Q: The target is the lipoprotein with Yx(FWY)xxD motif, and the binder is a nanobody; residues are numbered sequentially along each chain.
Target sequence: MLKISSTLKALLTAAALASSGLAFAAEPGMAQDGILTQHSGLTLYTFDKDSGGKSACNDQCAVNWPPLFAEATDKPSGKWTTIKRDDGKMQWAYDGKPVYGYKDDKKAGDKTGDGKGGAWHVVKP
Starting nanobody: EVQLVESGGGLVQAGESLRLSCAASGSISPFARIGWYRQPPGKQREGVAAIIGDGPFGYAESVKGRFAISKANAKNTVYLQMNSLRPEDTAVYYCKVLQGGDEYWGQGTQVTVSS
Structures and effects alike are computed by models, and no experiment has tested any of them. The starting nanobody is the first parent sequence, and step 1 is the edit Arg33 to Ser. What does Arg33 do, and what follows from the edit?

A: Arg33 sits in CDR1, where it packs on the target's Glu71 and forms salt bridges with Glu71 and Asp74. The edit is predicted to impair binding severely, so the parent sequence stays. The model finds no reliable placement for Ser33. A likely reason is charge: serine is short and neutral, so it cannot pair with the two acids.

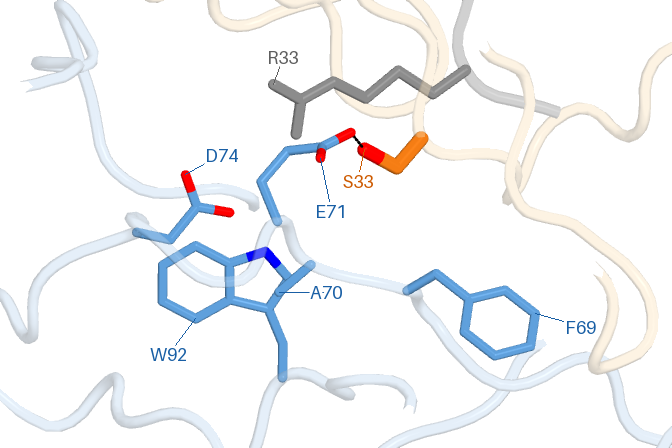
Close-up of Arg33 to Ser, with the old side chain in gray, the new one in orange and target residues, including Glu71 and Asp74, in blue. These views use one predicted model apiece and draw its polar contacts as dashes; only those that persist from model to model count as bonds in the text.

Q: Step 2 makes two edits in CDR2, Asp54 to Tyr and Tyr59 to Trp. What do the old residues touch, and does the pair matter?

A: Asp54 only grazes the target's Ser40, while Tyr59 packs on Phe24. Predicted affinity is essentially unchanged, and the parent sequence is kept. Tyr54 finds no lasting contact, Trp59 lies lightly against Ala23 and Phe24, and the nanobody shifts on the target. The new rings add bulk but little contact, which may be why nothing is gained.

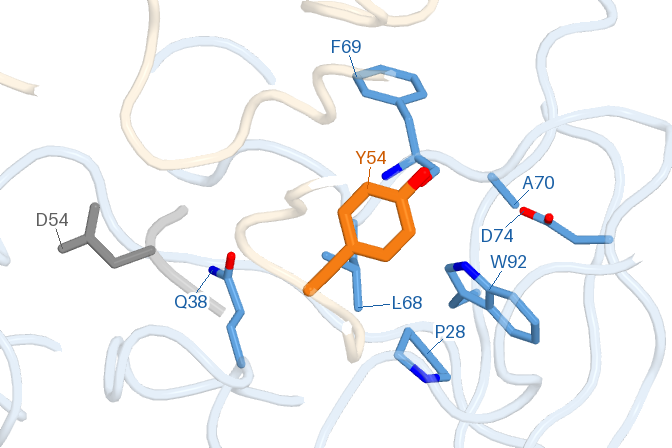
Close-up of Asp54 to Tyr, with the target's Gln38, Leu68, Phe69 and Trp92 among the residues drawn.

Q: Step 3 combines Pro30 to Leu, in CDR1, with Tyr59 to Trp. What changes?

A: Pro30 has only slight contact with the target's Leu42, and Tyr59 packs on Phe24. Together the edits are predicted to improve binding, so both enter the parent sequence. Leu30 now packs on Leu42 and Lys106, and Trp59 packs on Leu11 in a shifted pose. More nonpolar surface is probably buried, but the two contributions cannot be separated here.

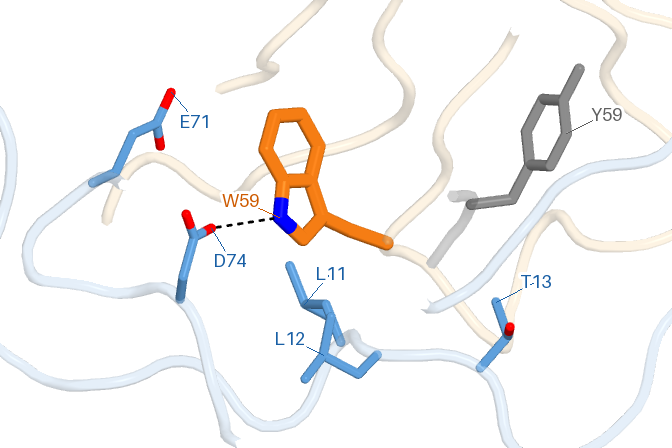
Close-up of Tyr59 to Trp, with the target's Leu11, Leu12 and Thr13 among the residues drawn.

Q: Step 4 is Gly101 to Phe, in CDR3. Does the small residue there matter?

A: Gly101 lies lightly against the target's Phe69 and Lys89. The edit is expected to hurt, and the parent sequence stands. Phe101 packs on Asp59 and Val63, and its backbone hydrogen-bonds to Lys89. Elsewhere, Arg33 gains packing on Phe69 and Ala70, and Ile52 on Leu68. But the pose shifts, and three contacts go: Tyr37 packing on Glu71, the Gly100 backbone hydrogen bond to Lys89, and the salt bridge from Asp102 to Lys89. The large ring probably does not fit without moving its neighbors.

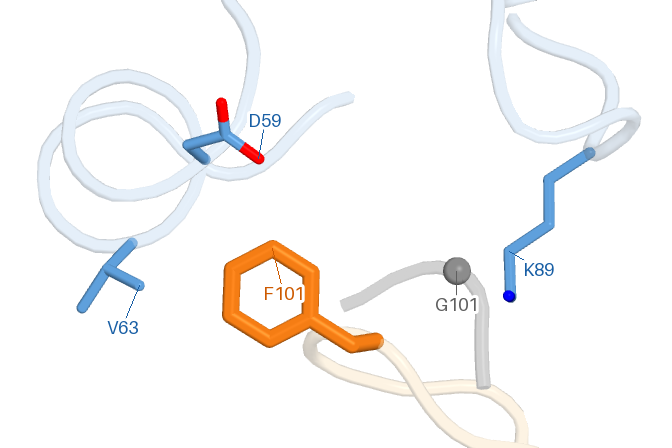
Close-up of Gly101 to Phe, with the target's Asp59, Val63 and Lys89.

Q: Step 5 pairs Leu30 to Val with Lys96 to Arg, in CDR3. Both look conservative. What do they do?

A: Leu30 packs on the target's Leu42 and Lys106, and Lys96 makes a salt bridge with Glu71. Predicted affinity decreases sharply, and neither edit is carried forward. Val30 keeps Leu42 but loses Lys106, as might be expected of a shorter side chain. Arg96 keeps the salt bridge and also packs on Glu71, while Tyr37 loses its packing there. These changes look too small to explain so large a drop, and the pair leaves the blame unassigned.

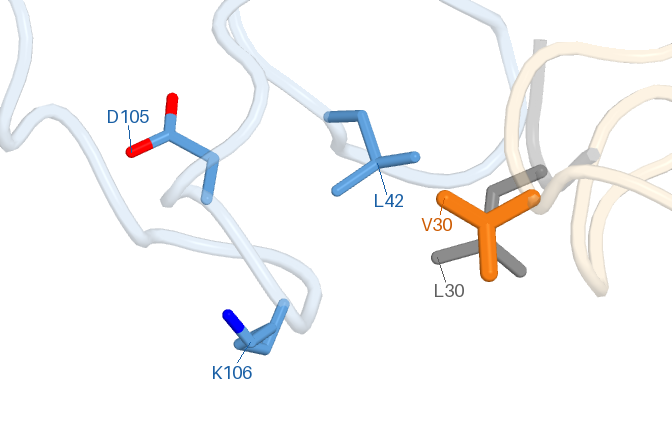
Close-up of Leu30 to Val, with the target's Leu42, Asp105 and Lys106.

Q: Step 6 is Gly100 to Arg, also in CDR3. What does the glycine contribute, and what does a long charged side chain do there?

A: Gly100 offers the target's Lys89 a hydrogen bond through its backbone. The edit is predicted to improve binding, and Arg100 joins the parent sequence. The backbone hydrogen bond survives, Phe31 gains packing on Lys103, and Tyr37 loses its packing on Glu71. The arginine side chain itself shows no clear contact, so the contacts do not really explain the gain.

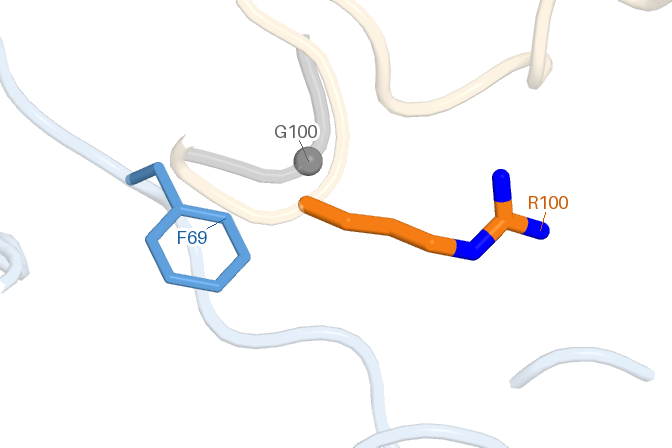
Close-up of Gly100 to Arg, with the target's Phe69.

Q: Step 7 returns to position 33 with Arg33 to Lys, which keeps the positive charge. Is charge enough?

A: In the parent sequence, Arg33 still packs on the target's Glu71 and pairs with both Glu71 and Asp74. The edit is predicted to impair binding severely, and it is dropped. Lys33 keeps the salt bridge with Glu71 but loses the one with Asp74, and packs on Phe24 instead. Tyr37 and Ala50 also gain packing on Phe24, while Phe57 loses Glu27. Arginine's broader charged group is probably better suited to serving two acids at once.

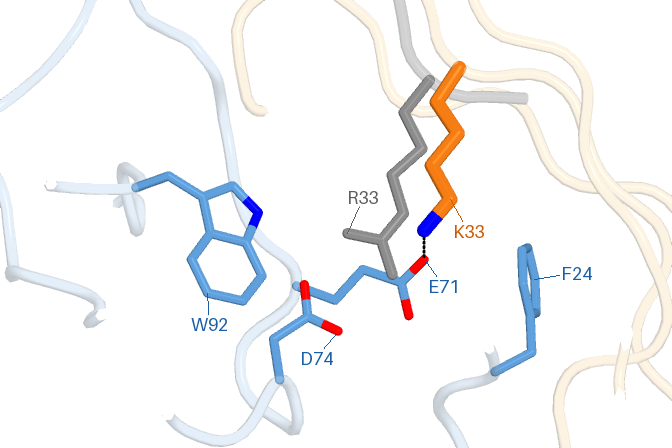
Close-up of Arg33 to Lys, with the target's Phe24, Glu71 and Asp74 among the residues drawn.

Q: Step 8 is Arg100 to Ile. What happens with a greasy side chain at this CDR3 position?

A: Arg100 holds the target's Lys89 through a backbone hydrogen bond. The edit is expected to hurt, so Arg100 remains. Ile100 packs on Ala62 and Val63, and the pose shifts. Arg33 gains packing on Phe69 and Ala70 but loses its salt bridge with Glu71; Leu98 trades Ala70 for Lys89; and the Asp102 salt bridge with Lys89 disappears, as does the backbone hydrogen bond. The new nonpolar contacts probably do not repay the lost polar ones.

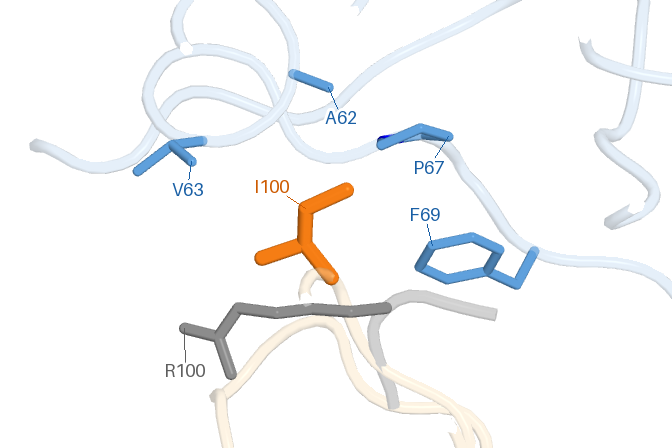
Close-up of Arg100 to Ile, with the target's Ala62, Val63, Pro67 and Phe69.

Q: Step 9 makes the edits Phe31 to Val, in CDR1, and Gly55 to Arg, in CDR2. What do these positions touch?

A: Phe31 packs on the target's Leu42, Pro66, Gly101, Tyr102 and Lys103, whereas Gly55 only brushes His39 and Ser40. The pair is predicted to weaken binding greatly, and the parent sequence is unchanged. Val31 packs only on Gln38, and Leu30 loses Lys106. Arg55 does gain packing on His39 and a hydrogen bond to its backbone. Valine is likely too small to replace the ring's broad contact, though the share of each edit is unresolved.

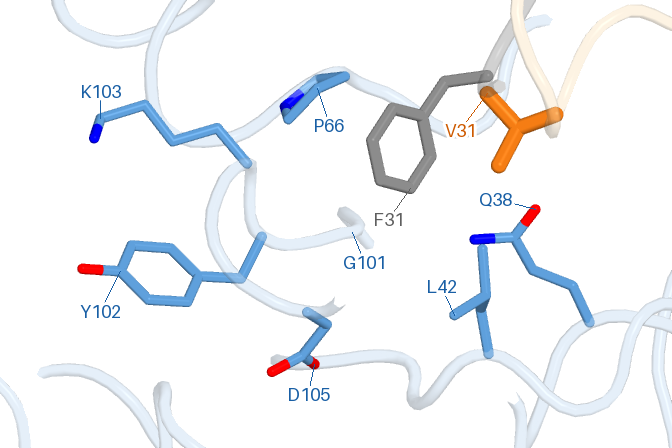
Close-up of Phe31 to Val, with the target's Gln38, Leu42, Pro66 and Tyr102 among the residues drawn.

Q: Step 10 tries Phe31 to His together with Lys96 to Tyr. Can polar rings serve at these two places?

A: The old Phe31 spans the same five target residues, and Lys96 pairs with Glu71. Predicted affinity decreases by a large margin, and both edits are discarded. His31 hydrogen-bonds to Gln38 and packs on Pro66 alone; Tyr96 packs on Glu71 and hydrogen-bonds to it. The pose shifts as well. Less nonpolar packing and a lost positive charge may both contribute, but this step cannot separate them.

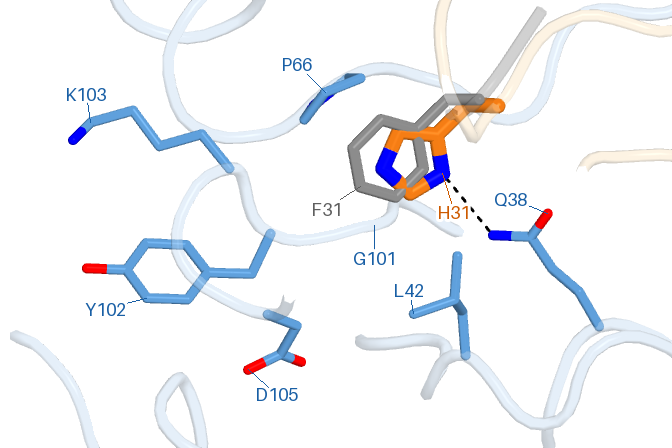
Close-up of Phe31 to His, with the target's Gln38, Leu42, Pro66 and Tyr102 among the residues drawn.

Q: Step 11 is Ile52 to Tyr, in CDR2. What is the isoleucine doing, and what does tyrosine do in its place?

A: Ile52 makes only marginal contact with the target's Pro28, Gln38, Ser40 and Leu68. The edit is expected to help, and Tyr52 enters the parent sequence. Tyr52 packs on Pro28 and Leu68, and hydrogen-bonds to Trp92 and to the backbone of Phe69. Tyr37 also packs on Glu71 again, and Ala50 packs on Phe24. Tyrosine probably suits this spot because it offers both an aromatic face and a polar hydroxyl.

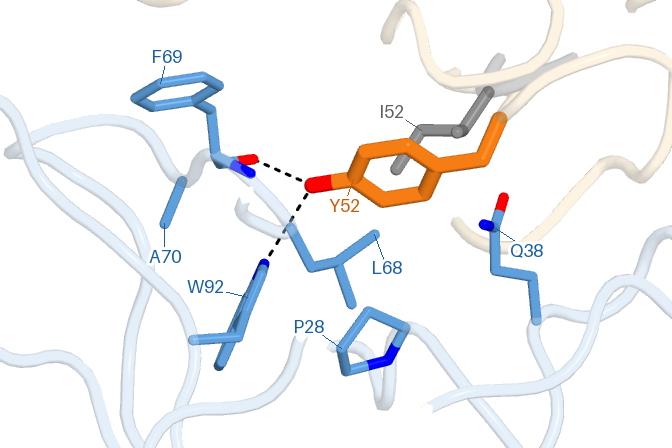
Close-up of Ile52 to Tyr, with the target's Pro28, Leu68, Phe69 and Trp92 among the residues drawn.

Q: Step 12 is Trp59 to Tyr, which restores the starting residue in CDR2. Does the tryptophan matter by now?

A: Trp59 currently has just a light contact with the target's Phe24. Even so, the edit is predicted to impair binding severely, and Trp59 stays. Tyr59 merely grazes Ala23, and the pose shifts. Phe31 loses Leu42 and Pro66, and Leu30 swaps Lys106 for Leu42, while Arg33 gains Phe24 and Tyr52 gains His39. The direct contacts are too slight to explain the drop; the larger tryptophan may instead help hold the pose.

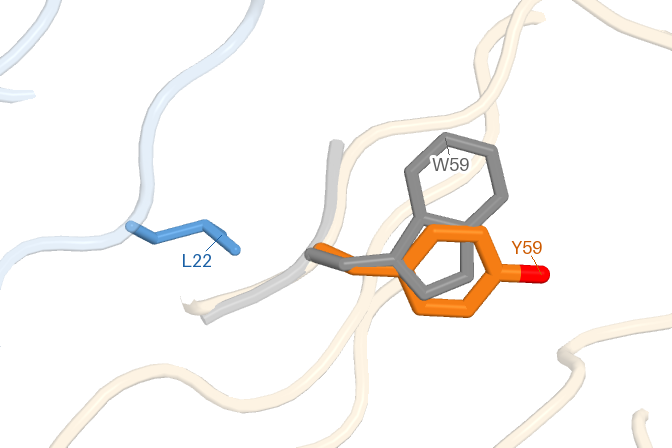
Close-up of Trp59 to Tyr, with the target's Leu22.

Q: Step 13 is Asp54 to Gly, again in CDR2. What does the aspartate touch?

A: Asp54 barely reaches the target's Ser40. The edit is expected to hurt, so the aspartate is retained. Gly54 has the same faint contact, so the interface offers no explanation. Glycine's extra flexibility might loosen the loop, but that is only a possibility.

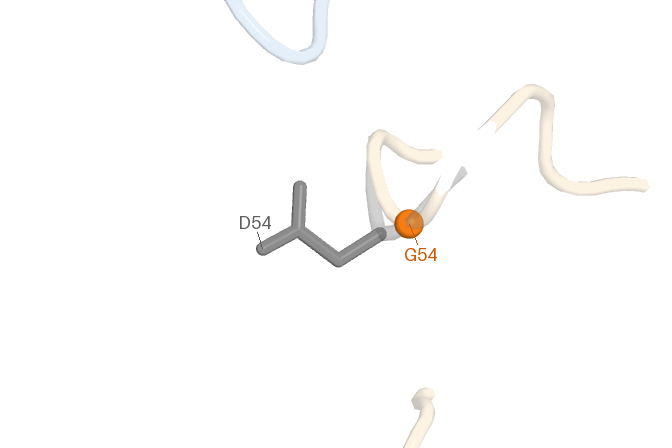
Close-up of Asp54 to Gly, where no target residue is close enough to be drawn.

Q: Step 14 is Tyr52 to Phe, which removes only a hydroxyl. How much rests on it?

A: Tyr52 packs on the target's Pro28 and Leu68 and hydrogen-bonds to Trp92 and to the Phe69 backbone. Predicted affinity decreases greatly, and the parent sequence keeps its tyrosine. Phe52 retains the packing but loses both hydrogen bonds. With this single edit, the hydroxyl's polar contacts are the likely difference.

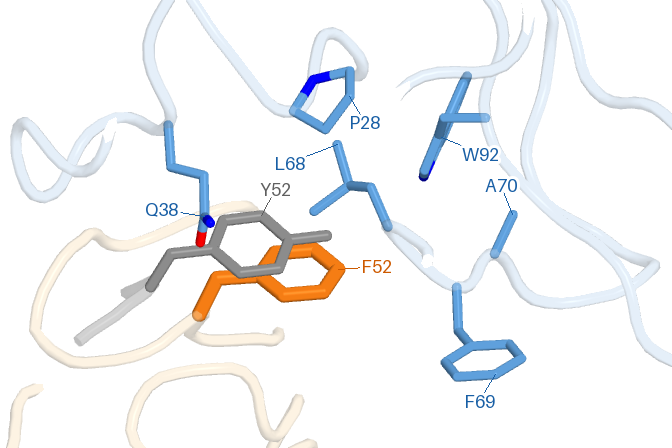
Close-up of Tyr52 to Phe, with the target's Pro28, Leu68, Phe69 and Trp92 among the residues drawn.

Q: Step 15 pairs Gly58 to Ser, in CDR2, with Leu98 to Ile, in CDR3. What do those residues contact?

A: Gly58 lightly touches the target's Phe24 and Ala26, and Leu98 packs on Phe69 and Ala70. Together the edits are predicted to impair binding severely, and neither is kept. The model cannot place the new side chains with confidence, so there are no contacts to explain the loss or to divide it between the two.

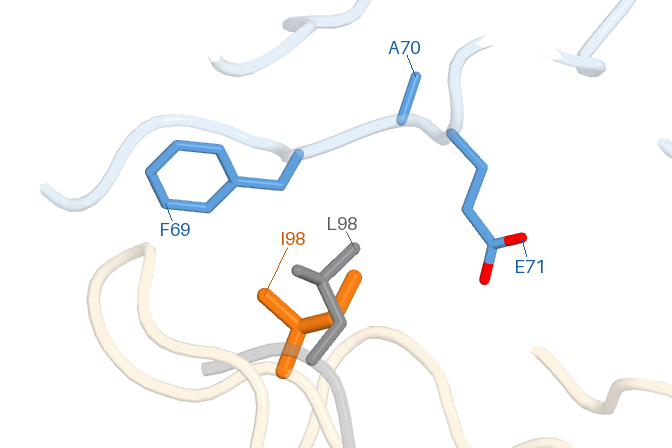
Close-up of Leu98 to Ile, with the target's Phe69, Ala70 and Glu71.

Q: Step 16 combines Pro56 to His with Trp59 to Val, both in CDR2. What is the result?

A: Pro56 brushes the target's His39, and Trp59 lies lightly on Phe24. The pair is expected to hurt badly, and the parent sequence stands. Neither new residue has a dependable position. Losing the large aromatic at 59 may contribute, since Trp59 to Tyr alone was also costly, but the effect of His56 remains unknown.

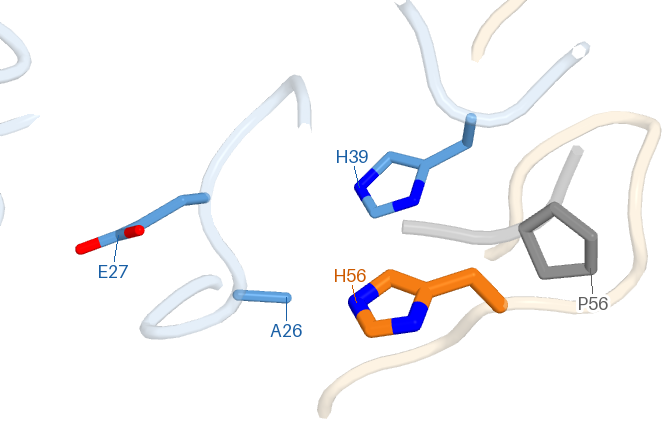
Close-up of Pro56 to His, with the target's Ala26, Glu27 and His39.

Q: Which design is the overall best, and what does this target want from a binder?

A: The best is the parent sequence after step 11, carrying Pro30 to Leu, Ile52 to Tyr, Tyr59 to Trp and Gly100 to Arg. Its predicted affinity is far above that of the starting nanobody.
Final design: EVQLVESGGGLVQAGESLRLSCAASGSISLFARIGWYRQPPGKQREGVAAIYGDGPFGWAESVKGRFAISKANAKNTVYLQMNSLRPEDTAVYYCKVLQRGDEYWGQGTQVTVSS

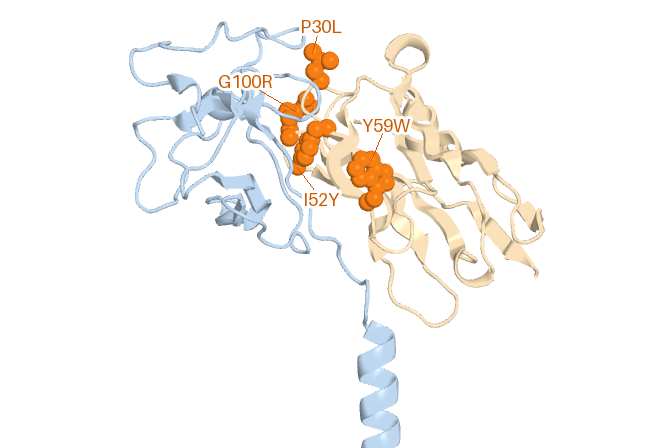
The whole final complex, with the target in pale blue, the binder in pale orange and the side chains that differ from the start as orange spheres.

The predictions favor an arginine at position 33, facing the target's Glu71 and Asp74; neither serine nor lysine replaces it. They favor tyrosine at 52, which combines packing on Pro28 and Leu68 with hydrogen bonds to Trp92 and the Phe69 backbone. Tryptophan at 59 is also favored over tyrosine, though its contacts do not show why.

Other positions carry more doubt. A large nonpolar ring at 31 suits the surface around Leu42, Pro66 and Tyr102, and leucine at 30 adds packing beside it, but their replacements were tested only in pairs. The same holds for Lys96, which pairs with Glu71, and Leu98, which packs on Phe69 and Ala70. Asp102 pairs with Lys89 but was never edited.

At 100, arginine is favored over glycine or isoleucine, for reasons the contacts leave open. The predictions advise against a bulky ring at 101 and glycine at 54. More broadly, they favor keeping the charge pairs with Glu71, Asp74 and Lys89 over gaining new greasy contacts that shift the pose.